Engineer: How does a binder grip a helix whose greasy side chains lie between acidic ones, without burying a charge that has no partner? That is the problem at this site on a type II toxin-antitoxin system HicB family antitoxin from Ligilactobacillus sp. DJ3G5/DJ4M19.

The target sequence, possibly just one domain, is: MKYTYYAVFHPNADGQVEVTFPELGVATYGENMTDAQREAHDALAGYLLVQEDTHSPIPEPTPREQITADSGDQVIAVTVDTENER

The starting design, a 94-residue minibinder, is: SEEEAEALRRAAAREIREILERFGDRLPDSIRDFLRKLRAFLIQAGSQDLDGPIVDYFDDRFAEHMRDVDPSQAELRGRFGDLRERFREIVRAQ

The predicted pose of the binder on its target:
Amino acid sequence: MKYTYYAVFHPNADGQVEVTFPELGVATYGENMTDAQREAHDALAGYLLVQEDTHSPIPEPTPREQITADSGDQVIAVTVDTENER
Amino acid sequence: SEEEAEALRRAAAREIREILERFGDRLPDSIRDFLRKLRAFLIQAGSQDLDGPIVDYFDDRFAEHMRDVDPSQAELRGRFGDLRERFREIVRAQ
């Protein structure tokens, strides 16, 4: 099944990029923006696979306009097809 | 501690990435799926405790997949067992 959620990418003082999905309580980080995008995809994919396997609720995506981001943050849509992750 | 648990999670996530890269096409689909799901939970930052149902879910999958690893793949079995022990250490540390 295909899912799309917005993630907020926040560069921190340590040179890492922190990632949060506002509605899912899922957070990760990468060593740079490329790594953080990979980790964001993997974190979302694993979350969705477990929710599907356990028949647990999956929150509706937060609309882009409801997502707040600080200066220097990037808000990027992350798409996962759980059929491709199995 | 939280720092200890975080370090253990990231070490385990690196091990999983190495397994996926080394064995790639030789992994059964079910084991690859399991490793991807486990890695996804291990890389979460600021993550709260793995709760009882999630811990039980992953531990049951470890037991299941240990039985499914071909006995002729001793390296894979050993790394899978080591990974299960790392997972248990992470649970104890949080």

Analyst: All the structures here are computed, and each outcome reflects how a model rates the predicted interface, with nothing measured. The binder's second helix lies against the target helix running from E39 to T54, and the loop that follows meets the target strand around A27. Each step is compared with the incumbent, the best design so far.

Engineer: Start with D33Q. The binder's D33, in helix 2, rests on target R86 and is near the like charge of target D53.

Analyst: The ranking is about the same, so the starting design stays. Q33 keeps touching R86 and hydrogen-bonds to its backbone. Apparently, removing the acid is not enough by itself.

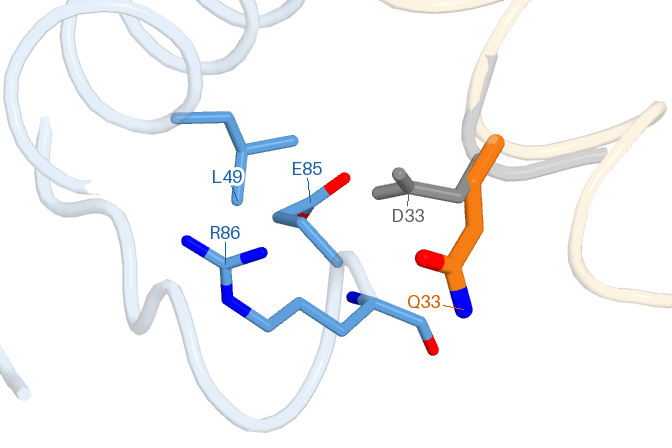
D33Q beside target L49, E85 and R86, with the old side chain gray, the new one orange and target residues blue. Only one of the repeated predictions is pictured each time, with dashes for its possible hydrogen bonds; only those that persist from model to model count as bonds in the text.

Engineer: What about A45D? This binder loop alanine pairs its backbone with target A27 and leans on target T28.

Analyst: Predicted affinity is essentially unchanged, and the mutation is dropped. D45 only grazes target G25 and A27. The backbone pairing disappears, but so does a close approach between binder R17 and target R38, both positive, so the effects may cancel.

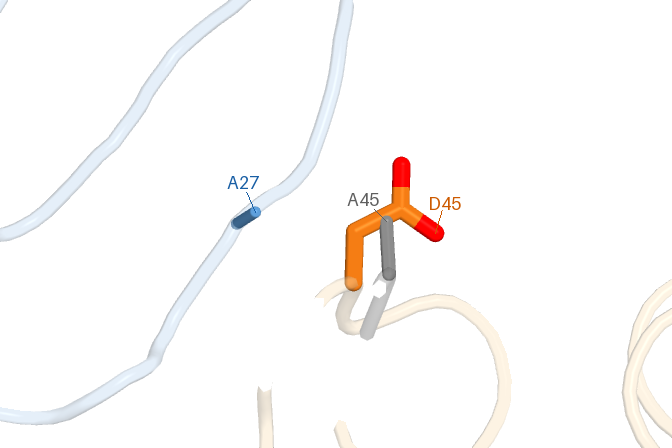
A45D near target A27, with the old binder laid onto the new pose.

Engineer: Next come R17E, K37A and F58V. Binder R17 forms a salt bridge with target E39, near target R38. K37 bridges to target D53 and lies across L49 and V50, while F58 brushes V50.

Analyst: That variant ranks worse and is discarded. It has no reliable placement on the target, so I cannot describe new contacts. Losing two bridges to an acidic helix is a plausible cause, though the three mutations cannot be separated.

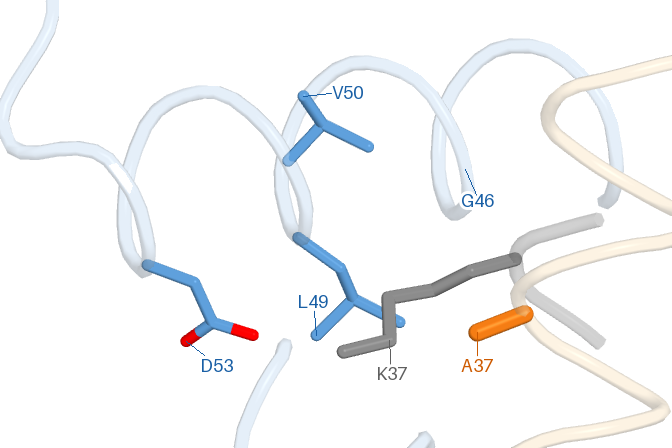
K37A with target G46, L49, V50 and D53.

Engineer: And E21V, in binder helix 1, where the glutamate has no lasting contact with the target?

Analyst: It is level with the incumbent, which remains. The valine makes no steady contact either, so the interface probably has little stake in this position.

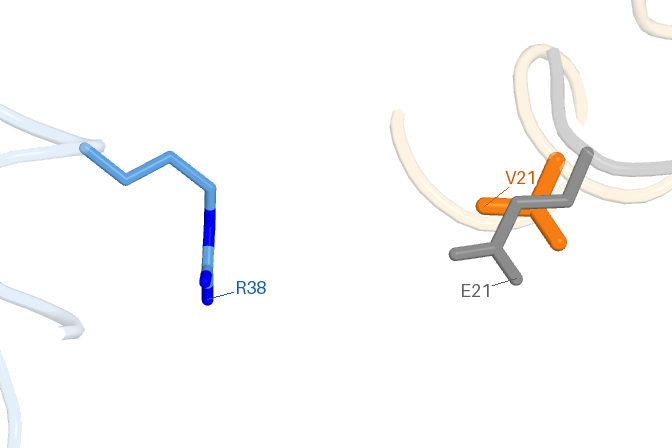
E21V with target R38.

Engineer: How does R36D fare? That arginine in binder helix 2 only skims target E85.

Analyst: Predicted affinity is lower, and the model no longer settles on a pose. The incumbent keeps R36. So light a contact hardly explains the loss, but an aspartate facing an acidic surface could be repelled.

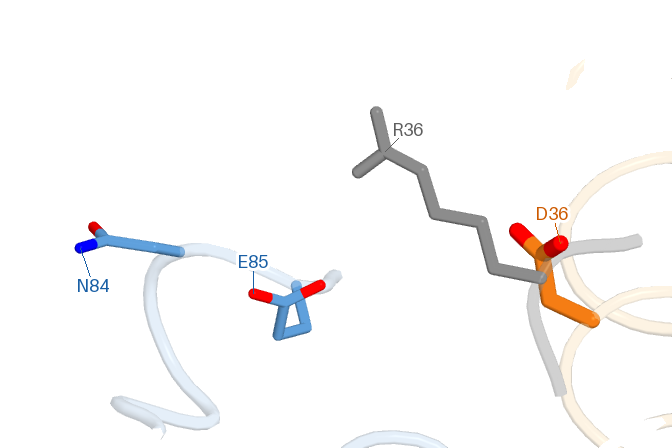
R36D beside target N84 and E85.

Engineer: Consider R36M, I43F and Y57F together. Besides R36, this alters binder I43, which sits against target E39 and A43 with a backbone hydrogen bond to T28. Binder Y57 lies on target D53 and T54 and hydrogen-bonds to D53.

Analyst: The combination is inferior by the score and is set aside, with no dependable pose. It removes a positive charge and a hydrogen-bonding hydroxyl while adding a bulky ring. Any of those could be responsible.

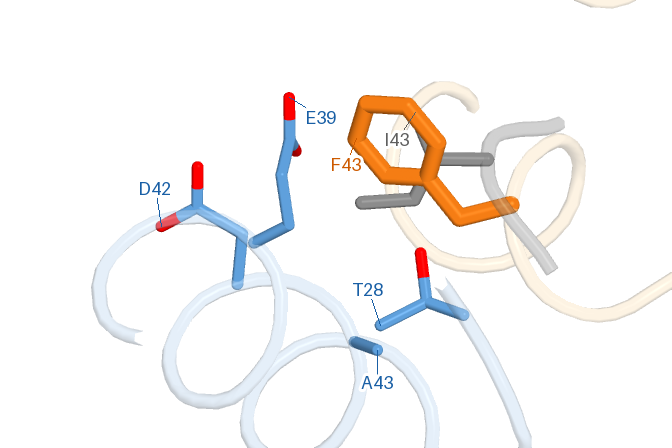
I43F with target T28, E39, D42 and A43, the variant laid onto the earlier design's pose.

Engineer: What of R39H, A40N and Y57V? Binder R39 bridges to target E39 and D42, binder A40 fits against target A43 and G46, and Y57 has those contacts with D53 and T54.

Analyst: This set ranks worse, again with an uncertain pose, and the incumbent stands. Histidine is shorter than arginine and mostly neutral, asparagine may crowd a close approach between helices, and valine lacks tyrosine's reach. I cannot single out one cause.

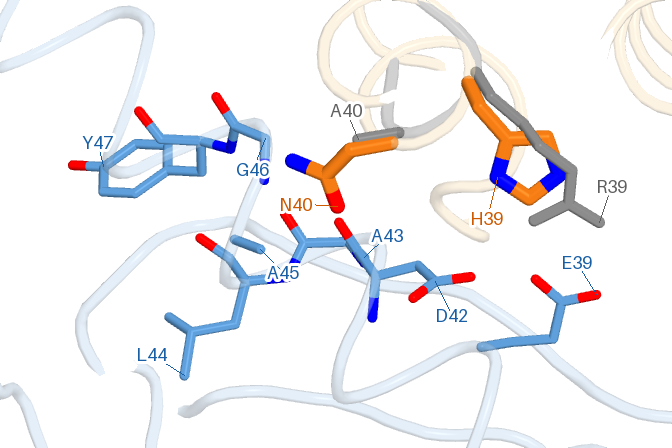
A40N and R39H along target E39 to Y47, the variant laid onto the earlier design's pose.

Engineer: Now D29P, in binder helix 2, and V69L, in a binder loop. Neither original residue keeps a contact with the target.

Analyst: The score shows no real difference, so neither is kept. Both replacements also stay clear of the target. Binder R36 gains a hydrogen bond to the backbone of target E85, without evident benefit.

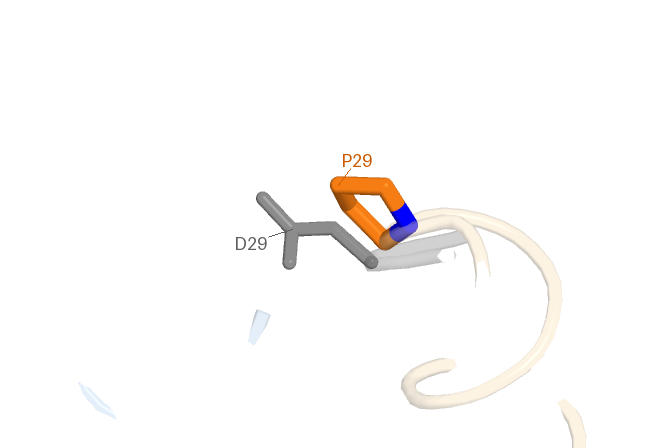
D29P, with no target residue close enough to be drawn.

Engineer: Take D33L with A45E. Binder D33 is still against target R86 and near D53, and binder A45 still pairs with target A27 and touches T28.

Analyst: Predicted affinity is much higher, and this becomes the incumbent. L33 rests on target R86 without bringing an acid near D53, and E45 lies against target A27. Binder F41 now packs against target Y47, and binder R17 is no longer close to target R38. Better nonpolar packing may underlie the gain, since D33Q and A45D each relieved a like-charge pairing to no effect. Neither new mutation is tested alone.

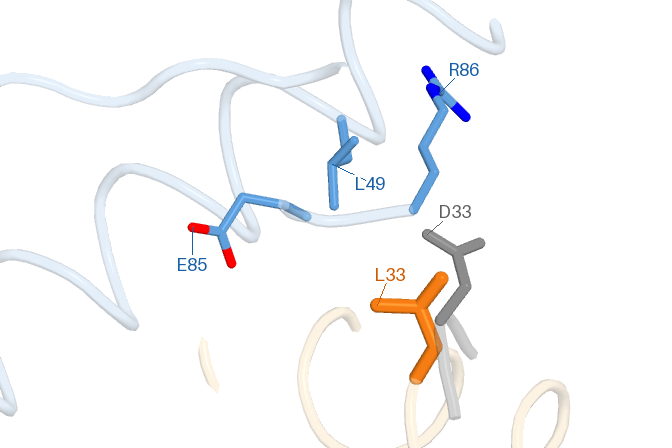
D33L beside target L49, E85 and R86.

Engineer: On that design, what does Q44M do? The binder's loop glutamine makes only glancing contact with target G25 and V26.

Analyst: It ranks better and is carried forward. M44 settles against target V26. A flexible nonpolar chain probably suits this patch of strand better than an amide, which must give up water to lie there.

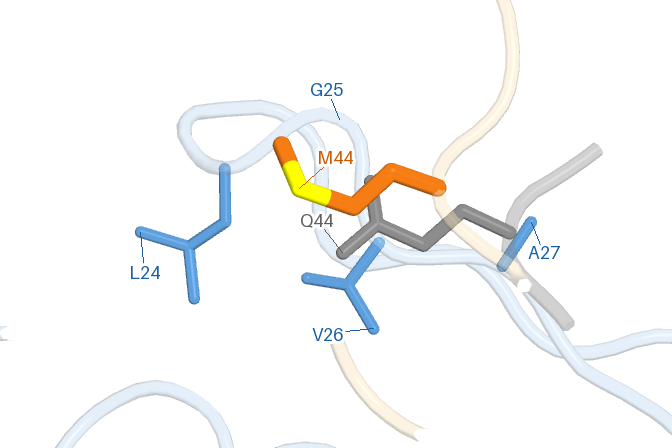
Q44M with target L24, G25, V26 and A27.

Engineer: Then L33A, F41L and Q48W. In the incumbent, binder L33 contacts target L49 and R86, F41 contacts target Y47 and V50, and Q48 grazes target L24 and G25.

Analyst: This is far inferior by the score, so all three are rejected. A33 and L41 lose steady contact, W48 lands on target V50, and binder I54 comes off target T54. The tryptophan seems unable to make up for the lost packing, and may itself disturb the fit.

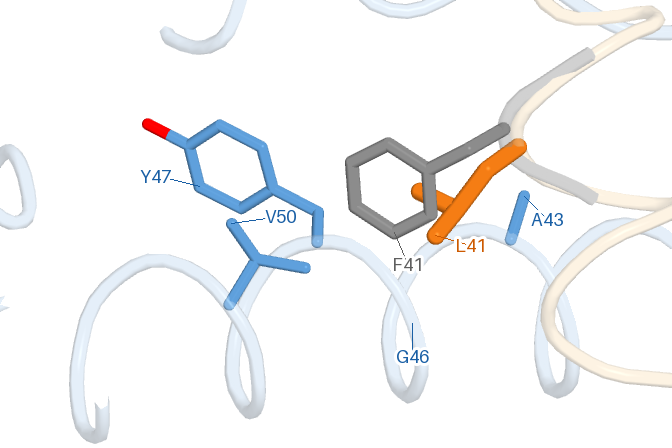
F41L with target A43, G46, Y47 and V50, the old binder laid onto the new pose.

Engineer: How about E2R, I43T and I54V? Binder E2 has no stable target contact, I43 now only brushes target A27, T28 and A43, and I54 rests on target T54.

Analyst: The variant ranks worse, leaving the incumbent in place. R2 finds no partner, T43 hydrogen-bonds to the backbone of target A27, and V54 only skims target V50 and Q51. Binder E45 leaves A27, while binder R17 gains a bridge to target D35. Lost packing may outweigh the new polar contacts.

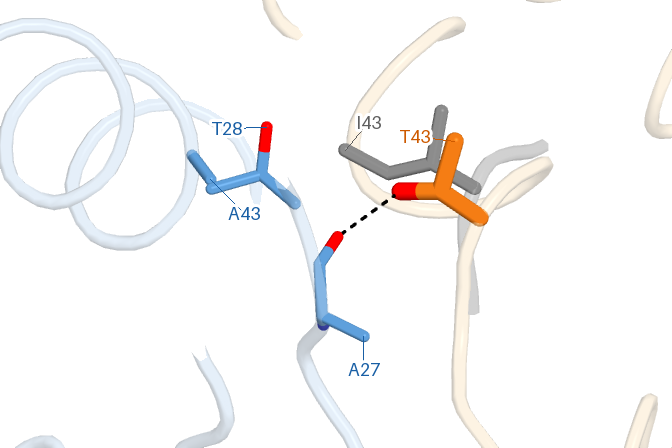
I43T with target A27, T28 and A43.

Engineer: Suppose we make L33M and Q48E, replacing the binder leucine on target L49 and R86 and the glutamine that grazes target L24 and G25.

Analyst: Predicted affinity comes out lower, and the pair is dropped. M33 just reaches target L49 and E85, and E48 holds no contact. Looser packing or the extra negative charge could account for it.

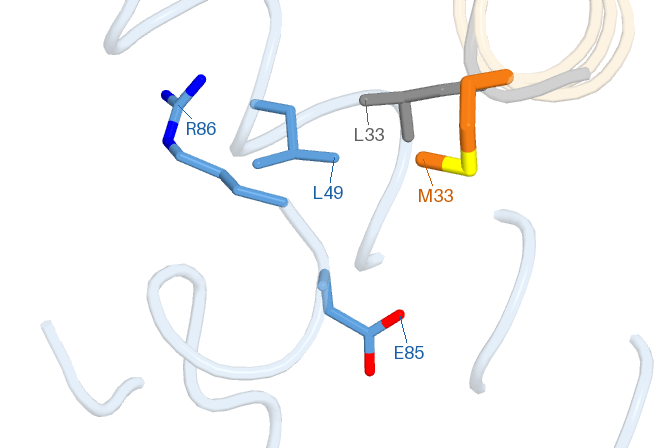
L33M beside target L49, E85 and R86.

Engineer: What happens with R39M, Q48N and F58M? Here binder R39 bridges to target E39, Q48 has the same light contacts, and F58 sits on target V50.

Analyst: It is inferior by the score and is not adopted. The binder shifts: M39 lies against target D42, while N48 and M58 have no steady partners. Binder E6 and R10 gain hydrogen bonds around target T28 and Y29, but binder R36 loses its bridge to D42 and A40 leaves target A43. The new bonds seem a poor exchange for helix 2's seating.

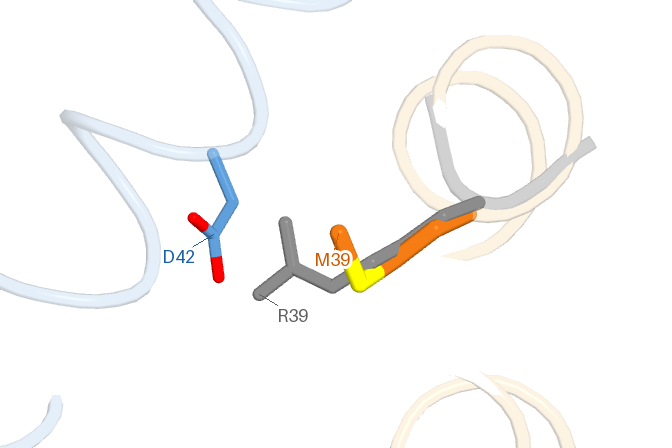
R39M near target D42, with the old binder laid onto the new pose.

Engineer: Try L20R, L33T and I43T. Binder L20, in helix 1, has no regular target contact. L33 lies on target L49 and R86, and I43 brushes target A27, T28 and A43.

Analyst: Predicted affinity is higher, making this the new incumbent. R20 forms a salt bridge with target D42, T33 lightly touches target L49 and E85, and T43 hydrogen-bonds to the A27 backbone. Binder R36 gains packing on target A45, binder E45 moves from target A27 to T20, and binder M44 leaves target V26. The added bridge is an appealing explanation but is not isolated. I43T also appears in an earlier variant that ranks worse, so context matters.

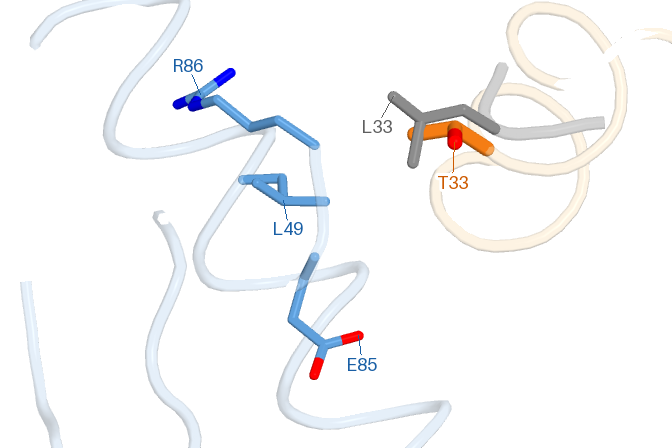
L33T beside target L49, E85 and R86.

Engineer: What about F41L alone? The ring, in binder helix 2, lies against target Y47 and V50.

Analyst: It ranks far worse, so F41 stays. Leucine makes no steady contact, and neighbouring binder contacts go too: A40 with target A43, T43 with A27, and M44 with G25. Leucine is also nonpolar, so the ring's size and flat shape are probably what hold this region in place.

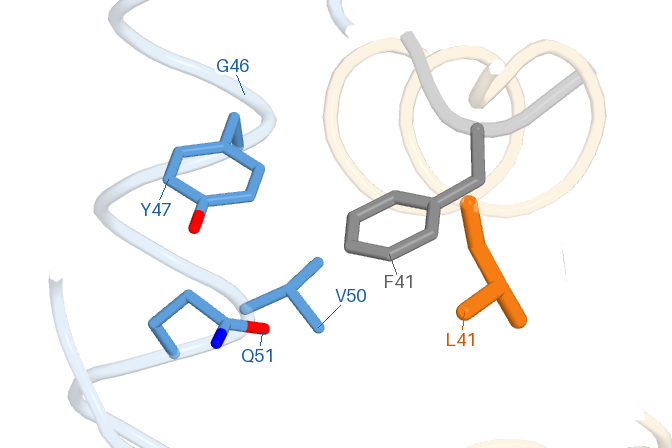
F41L with target G46, Y47, V50 and Q51.

Engineer: And F58S, where the phenylalanine in binder helix 3 rests on target V50?

Analyst: Predicted affinity is much lower, and the mutation is rejected. Serine loses the contact and the pose shifts. Binder R17 meets target Y29 and R20 bridges to target E39, but binder A40, F41 and T43 lose their contacts with target A43, Y47 and A27. F58 may brace the neighbouring interface as well as cover V50, which would fit the worse rankings of the variants containing F58V and F58M.

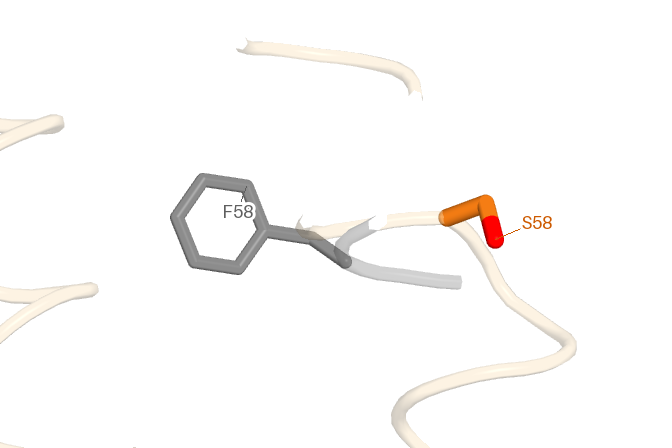
F58S, with the old binder laid onto the new pose and no target residue close enough to be drawn.

Engineer: How do R17Y and T33V compare? Binder R17 now just grazes target Y29, and T33 grazes target L49 and E85.

Analyst: They rank about even with the incumbent, which is retained. Y17 has no steady contact, and V33 lightly touches target L49, E85 and R86. Both positions seem peripheral in this pose.

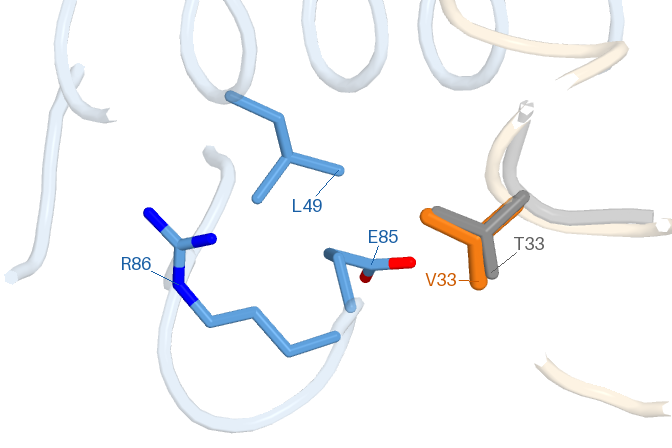
T33V beside target L49, E85 and R86.

Engineer: Which design is best overall?

Analyst: The one carrying L20R, D33T, I43T, Q44M and A45E. It ranks far better than the start, and its interface is predicted with confidence.

Its sequence is: SEEEAEALRRAAAREIREIRERFGDRLPDSIRTFLRKLRAFLTMEGSQDLDGPIVDYFDDRFAEHMRDVDPSQAELRGRFGDLRERFREIVRAQ

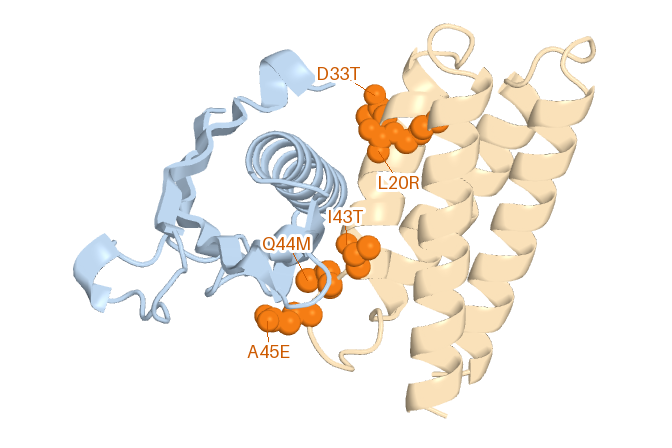
The whole final complex, with the target pale blue, the binder pale orange and side chains that differ from the start as orange spheres.

Engineer: So what does this target want from a binder?

Analyst: The predictions favor aromatic rings over the target's nonpolar patch, with binder F41 on Y47 and V50 and binder F58 on V50. Single mutations support these most clearly. They also favor methionine at binder position 44, which ends up against target G25 and Y47.

Around that core, the favored design meets target acids with positive side chains: binder R20 with D42, R36 with D42 and E85, R39 with E39 and D42, and K37 with D53. Binder Y57 hydrogen-bonds to target D53, a small A40 fits against target A43 and G46, and binder T43 and E45 bond to the target backbone at A27 and G25. Most of these roles are inferred from contacts and combined mutations.

The predictions argue against shrinking the ring at binder position 41 or 58, and against an acid at 36. They also caution against giving up central packing for extra polar contacts at the edge.